The target is an SH3b domain-containing protein from Burkholderiaceae.

Target sequence: MSVAAQIVVAAQTAAANSVPIQRTVSDGPFTVVAGGLGSGETVTMQVQDASGNWQNVPSAIAPQLGSTVPALVMAYPGIFRFAKTATAAAVGVVLYSI

Starting minibinder sequence: SSSEERLRRFLRFLEALASGDVSLKNASKEELREGLRLAREGSLTLRVVRWDGHYVLIFRRVSRRTGKALIVIFPASREKAERARERFDELAAQ

This is the structural model for those sequences.
Amino acid sequence: MSVAAQIVVAAQTAAANSVPIQRTVSDGPFTVVAGGLGSGETVTMQVQDASGNWQNVPSAIAPQLGSTVPALVMAYPGIFRFAKTATAAAVGVVLYSI
Amino acid sequence: SSSEERLRRFLRFLEALASGDVSLKNASKEELREGLRLAREGSLTLRVVRWDGHYVLIFRRVSRRTGKALIVIFPASREKAERARERFDELAAQ
């Protein structure tokens, strides 16, 4: 099984949101990686609600990516996006499908 | 790569737990051994929370080498979450 990579936020210093990413049960788990985040810099996973609004996934479920948590794997289906803060170094957000 | 393969095996082990497979019969001997070691050492932890009317299993693995954490999140029914909690606690207690 090959790993497909998708850059959802190009490496940059500016704050940015990814495009929406739809995952179904049949798509399987995905891994989100954001390397190089410094102190206080984060990537927040958001989920689209039934009205089409973006809600943060509760931190108790999916903590923000940060310097000590550079990756997470989500096997929960939904429509997601990733909100990156401004960062000192150019940081991107990449999804890997397993 | 061998690190990519190790990650896939680890995720298969977690998926077996999340599915309620308390026998872990679908996990290889190597996957079981690694899972047991991580749970006993406290490098792998499980939290069970409710979200949007469902149960969610949240595994946290901390790398001994780097100190960085990987978070792995699965949906579960009540029954599967209860089985996963029980089995994980048994592994951690060994």

All structures and binding changes described here are computational predictions, not laboratory measurements.

## Candidate 1

The starting binder, the first reference, receives two replacements: arginine 8 to phenylalanine and histidine 54 to serine. Arg8 grazes target Ile98, and His54 hydrogen-bonds to target Tyr76. The pair is computed to be neutral, and the reference stays. Phe8 finds no lasting contact and Ser54 only brushes target Tyr76, so the hydrogen bond seems dispensable.

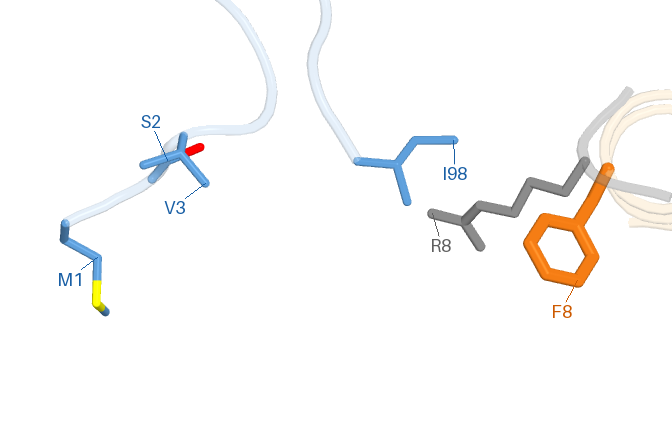
Arginine 8 to phenylalanine near target Met1, Val3 and Ile98, with the old side chain gray, the new one orange and target residues blue. Each close-up shows one of several predicted models, with close polar atoms joined by dashes; a bond that most other predictions lack is treated as absent in the text.

## Candidate 2

The replacements are isoleucine 58 to threonine in strand 2 and isoleucine 73 to valine in strand 3. Both isoleucines pack against target Ile61, and Ile73 also meets target Ala62 and Met74. The result is computed to be favorable and becomes the reference. Thr58 adds a hydrogen bond to the target's Ile61 backbone, while Val73 gives up target Ala62 but keeps its backbone bonds to target Val73 and Ala75. The smaller side chains may fit together more closely around target Ile61.

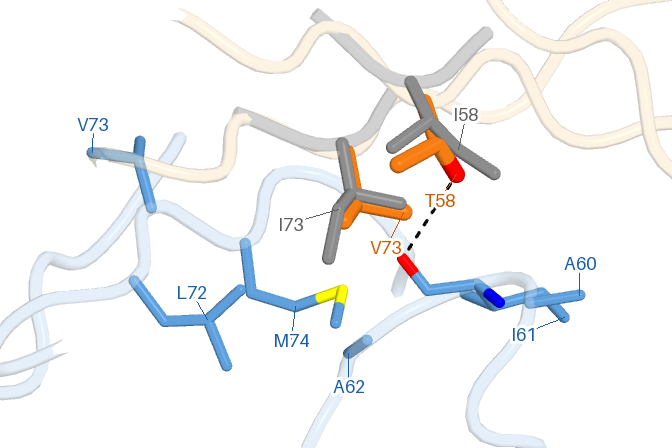
Isoleucine 58 to threonine and isoleucine 73 to valine, beside target Ile61, Ala62 and Met74.

## Candidate 3

This candidate changes glutamate 4 to valine and isoleucine 71 to methionine. Glu4, in helix 1, skims target Val3; Ile71, in strand 3, rests on target Pro63 and Leu72. The combination is computed to be unfavorable. Val4 packs on target Val3, but Met71 loses target Leu72, and binder Thr58 loses its hydrogen bond. Flexible, unbranched methionine may suit this site poorly.

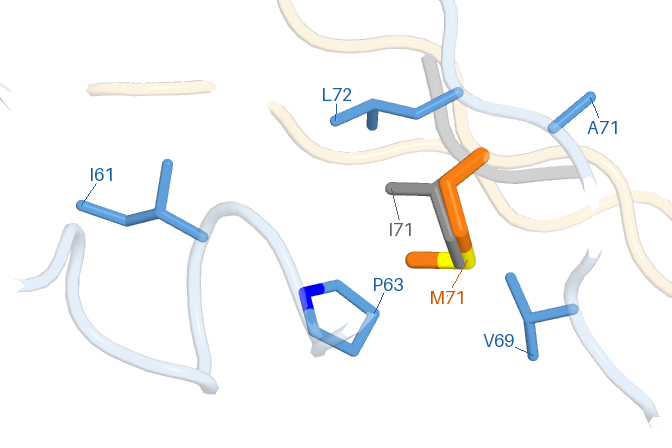
Isoleucine 71 to methionine, near target Pro63 and Leu72.

## Candidate 4

Two strand 3 neighbors change, valine 72 to isoleucine and valine 73 to alanine. The first packs against target Val73, the second against target Ile61 and Met74. Their replacement is computed to be strongly unfavorable. Ile72 keeps its partner, but Ala73 no longer reaches target Ile61, and binder Thr58's hydrogen bond disappears. Alanine probably leaves a gap in the hydrophobic packing.

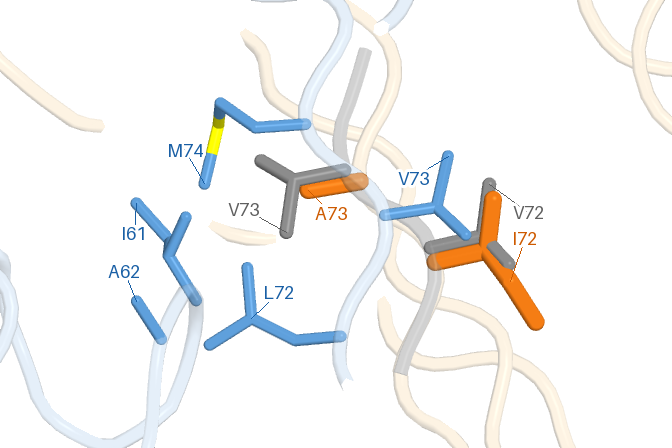
Valine 72 to isoleucine and valine 73 to alanine, with target Ile61, Val73 and Met74.

## Candidate 5

Here the changes are arginine 8 to glutamine, tryptophan 51 to lysine and isoleucine 71 to tyrosine. Arg8 lightly touches target Met1, Val3 and Ile98. Trp51, in strand 1, covers target Val47, Val57, Pro58, Ile61 and Tyr76, while Ile71 meets target Pro63 and Leu72. The set is computed to be strongly unfavorable. No reliable binding arrangement emerges, so new contacts cannot be assigned. Putting a charge on tryptophan's hydrophobic patch and crowding position 71 are both plausible causes.

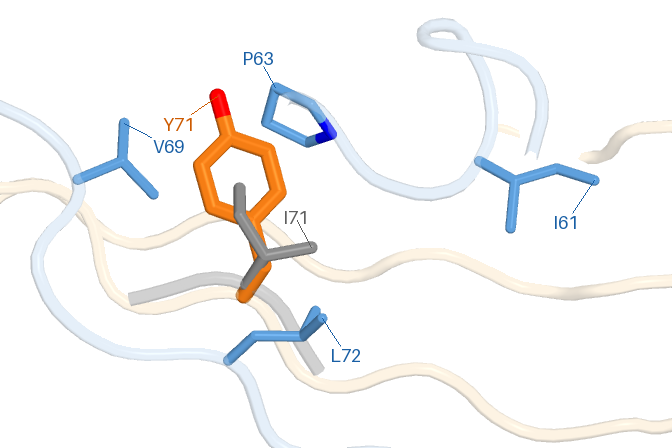
Isoleucine 71 to tyrosine, overlaid on the reference pose near target Pro63 and Leu72.

## Candidate 6

Next come arginine 60 to glutamate and valine 73 to isoleucine. Arg60, in strand 2, has no persistent target contact; Val73 touches target Ile61 and Met74. The effect is computed to be unfavorable. Glu60 also stays clear of the target, and Ile73 regains target Ala62. These contacts do not explain the decline.

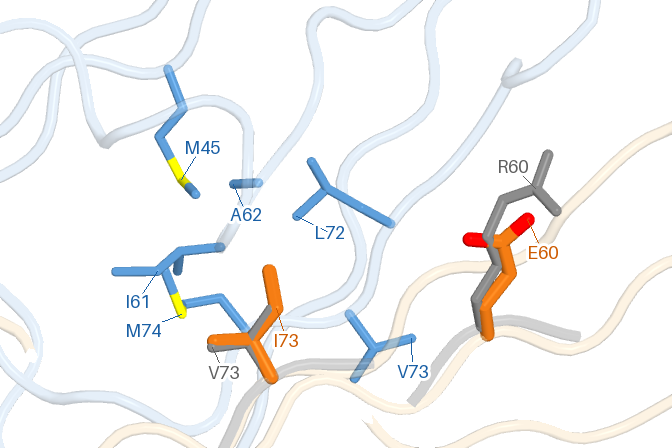
Arginine 60 to glutamate and valine 73 to isoleucine, with target Ile61, Ala62 and Met74.

## Candidate 7

This candidate pairs aspartate 52 to arginine with isoleucine 71 to valine. Asp52 lies in a loop without lasting target contact, and Ile71 packs against target Pro63 and Leu72. The pair is computed to be favorable, giving a new reference. Arg52 brushes target Val47, Gln48 and Tyr76, while Val71 preserves both packing partners. Either the loop's longer reach or valine's compact fit could be responsible.

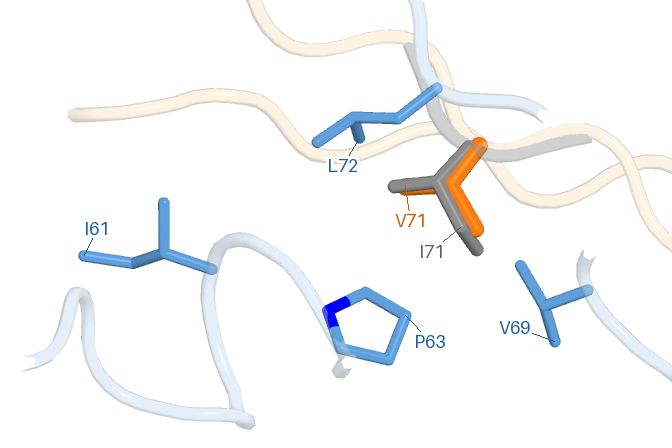
Isoleucine 71 to valine, beside target Pro63 and Leu72.

## Candidate 8

The replacements are threonine 58 to isoleucine and alanine 69 to serine. Thr58 bonds to the target's Ile61 backbone, and Ala69, in strand 3, pairs backbone to backbone with target Thr68. Binding is computed to be essentially unchanged. Ser69 keeps the pairing, and Ile58 packs on target Ile61 while binder Arg47 bonds to the target's Ala60 backbone. These contacts may offset the lost threonine bond.

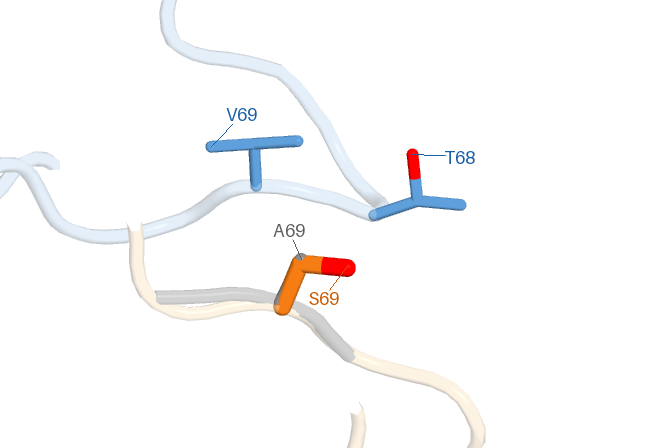
Alanine 69 to serine, near target Thr68 and Val69.

## Candidate 9

Alanine 69 to serine now accompanies proline 75 to lysine and serine 77 to threonine. Ala69 pairs with target Thr68, Pro75 ends strand 3 against target Ala75 and Tyr76, and loop residue Ser77 has no regular partner. The trio is computed to be neutral, leaving the reference in place. Ser69 and Thr77 behave like their predecessors. Lys75 retains target Tyr76 and, having the backbone NH that proline lacks, hydrogen-bonds to target Ala75, perhaps compensating for lost packing.

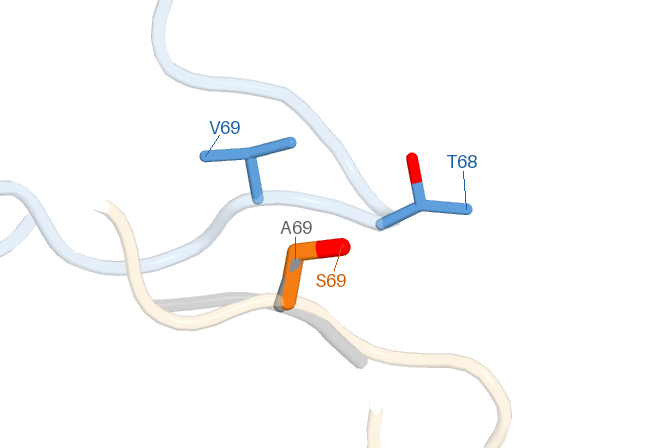
Alanine 69 to serine, alongside target Thr68 and Val69.

## Candidate 10

The changes are arginine 52 to tyrosine, valine 56 to serine and proline 75 to asparagine. Arg52 skims target Val47, Gln48 and Tyr76; Val56, in strand 2, packs on target Ile61 and Tyr76; Pro75 meets target Ala75 and Tyr76. Together they are computed to be strongly unfavorable. Tyr52 packs on target Val47, and Asn75 bonds as Lys75 did while touching target Tyr76 and Pro77. Ser56 loses target Tyr76, making this small polar group in a hydrophobic cluster the likeliest cause.

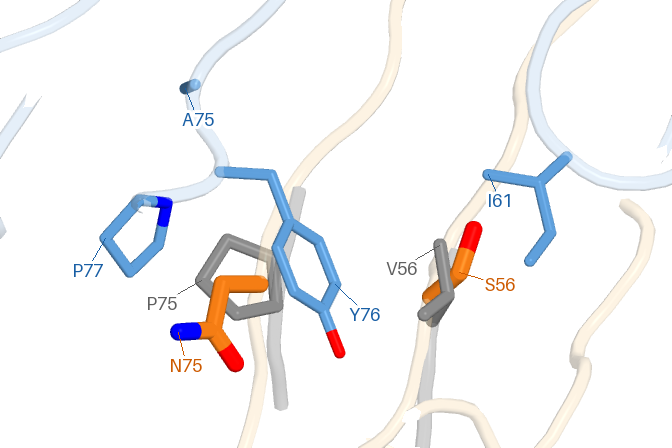
Valine 56 to serine and proline 75 to asparagine, with target Ile61, Ala75, Tyr76 and Pro77.

## Candidate 11

Glutamate 5 to isoleucine is combined with valine 71 to methionine. Glu5, in helix 1, makes no sustained target contact, whereas Val71 rests on target Pro63 and Leu72. The outcome is computed to be strongly unfavorable. Ile5 gains no partner, and Met71 again loses target Leu72. The repetition suggests that position 71 needs a β-branched side chain.

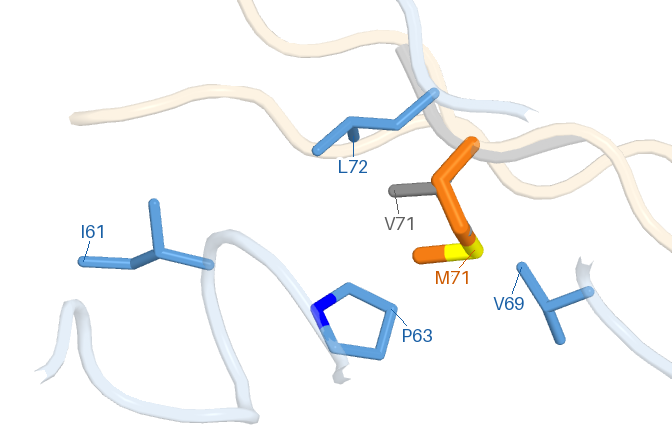
Valine 71 to methionine, near target Pro63 and Leu72.

## Candidate 12

Two hydrophobic residues shrink: leucine 11 to valine and tryptophan 51 to phenylalanine. Leu11, in helix 1, contacts target Val73, and Trp51 spans the patch around target Pro58 and Tyr76. This is computed to be unfavorable. Val11 adds target Ile98, but Phe51 loses target Val47 and Val57. A single ring is probably too small to cover the patch.

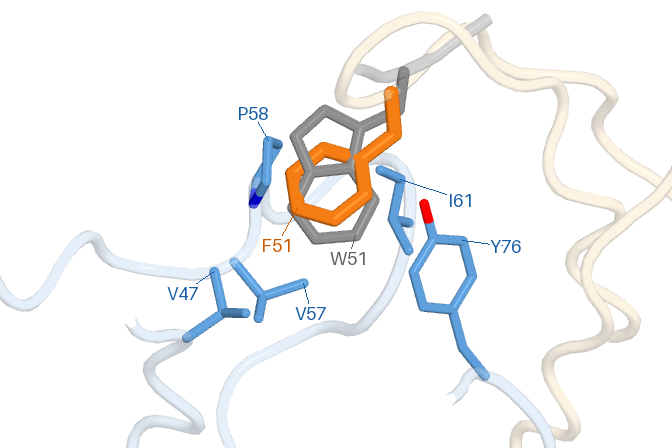
Tryptophan 51 to phenylalanine, among target Val47, Val57, Pro58, Ile61 and Tyr76.

## Candidate 13

Two charges are reversed, arginine 8 to glutamate and arginine 47 to glutamate. Arg8 lies against target Met1, and Arg47, in strand 1, against target Ala60. The double reversal is computed to be unfavorable. Each glutamate only grazes its partner, so shorter reach may matter as well as charge.

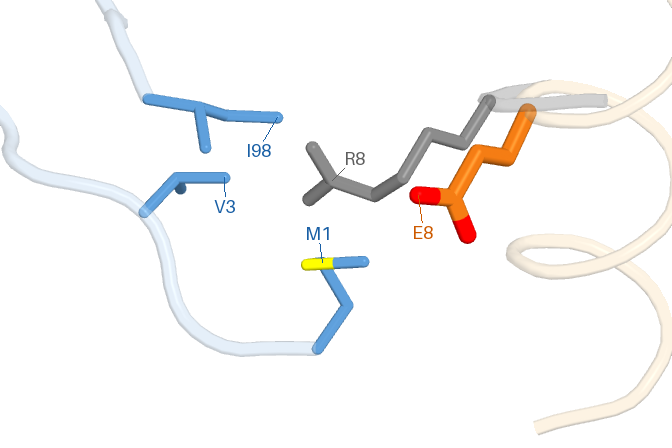
Arginine 8 to glutamate, near target Met1, Val3 and Ile98.

## Candidate 14

The replacements are arginine 8 to lysine and alanine 69 to asparagine. Arg8 packs on target Met1, and Ala69 pairs with target Thr68. Despite preserving charge, the candidate is computed to be unfavorable. Lys8 loses lasting contact, while Asn69 keeps the pairing and adds target Val69. Phe8 lacked contact without a penalty, so asparagine, a poor strand former, may share the blame.

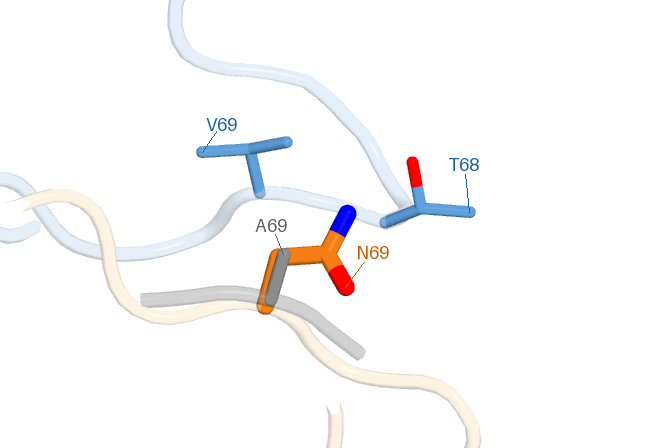
Alanine 69 to asparagine, beside target Thr68 and Val69.

## Candidate 15

Two starting residues return: threonine 58 to isoleucine and valine 73 to isoleucine. Thr58 bonds to the target's Ile61 backbone, and Val73 packs on target Ile61 and Met74. The reversion is computed to be neutral, so it is not retained. Both isoleucines contact target Ile61, Ile73 reaches target Ala62, and binder Arg47 bonds to the target's Ala60 backbone. The earlier advantage of threonine and valine apparently depends on the surrounding sequence.

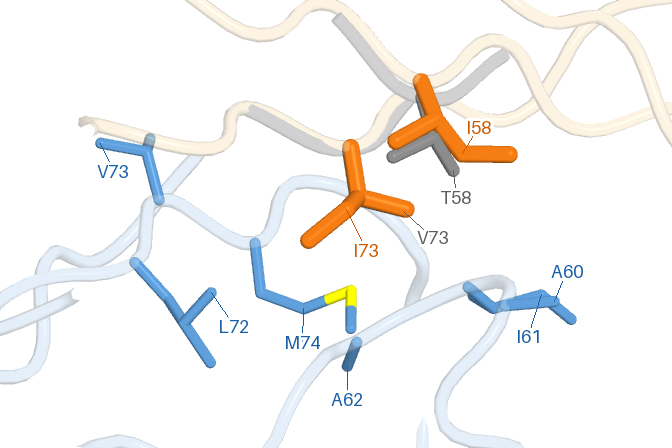
Threonine 58 to isoleucine and valine 73 to isoleucine, with target Ile61, Ala62 and Met74.

## Candidate 16

This candidate combines glutamate 4 to phenylalanine, valine 49 to glutamate and alanine 69 to serine. Glu4 now has no steady partner, Val49 in strand 1 packs on target Ala60 and Ile61, and Ala69 pairs with target Thr68. The set is computed to be favorable and becomes the reference. Phe4 packs on target Val3, Glu49 and Ser69 keep the old contacts, and binder His54 hydrogen-bonds to target Tyr76. The added aromatic packing may help, though no replacement is tested alone.

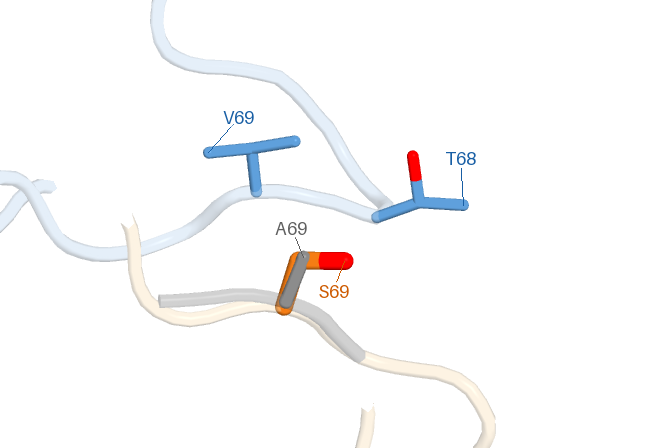
Alanine 69 to serine, next to target Thr68 and Val69.

## What the predictions favor

Candidate 16 is the best overall, with a confidently modelled interface and predicted binding far better than at the start. It carries Phe4, Glu49, Arg52, Thr58, Ser69, Val71 and Val73.

Final sequence: SSSFERLRRFLRFLEALASGDVSLKNASKEELREGLRLAREGSLTLRVERWRGHYVLTFRRVSRRTGKSLVVVFPASREKAERARERFDELAAQ

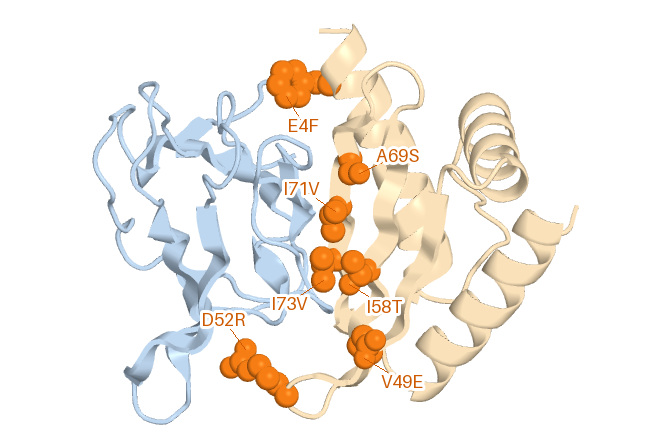
The final complex, with the target pale blue, the binder pale orange and side chains that differ from the start as orange spheres.

The predictions favor a binder whose strand 3 pairs with the target backbone at Thr68, Val73 and Ala75. Along that strand, they favor alanine or serine at 69, a β-branched residue such as valine at 71 against target Pro63 and Leu72, and valine or isoleucine at 73 against target Ile61 and Met74.

Beside this strand, the hydrophobic surface around target Ile61 and Tyr76 is best served by binder Trp51 and Val56, with threonine or isoleucine at 58. At the edges, the favored design places Phe4 on target Val3 and keeps arginines at 8 and 47.

Since replacements always come in groups, the warnings are inferences. The predictions argue against methionine or tyrosine at binder position 71, alanine at 73, serine at 56, asparagine at 69, and a smaller or charged residue at 51.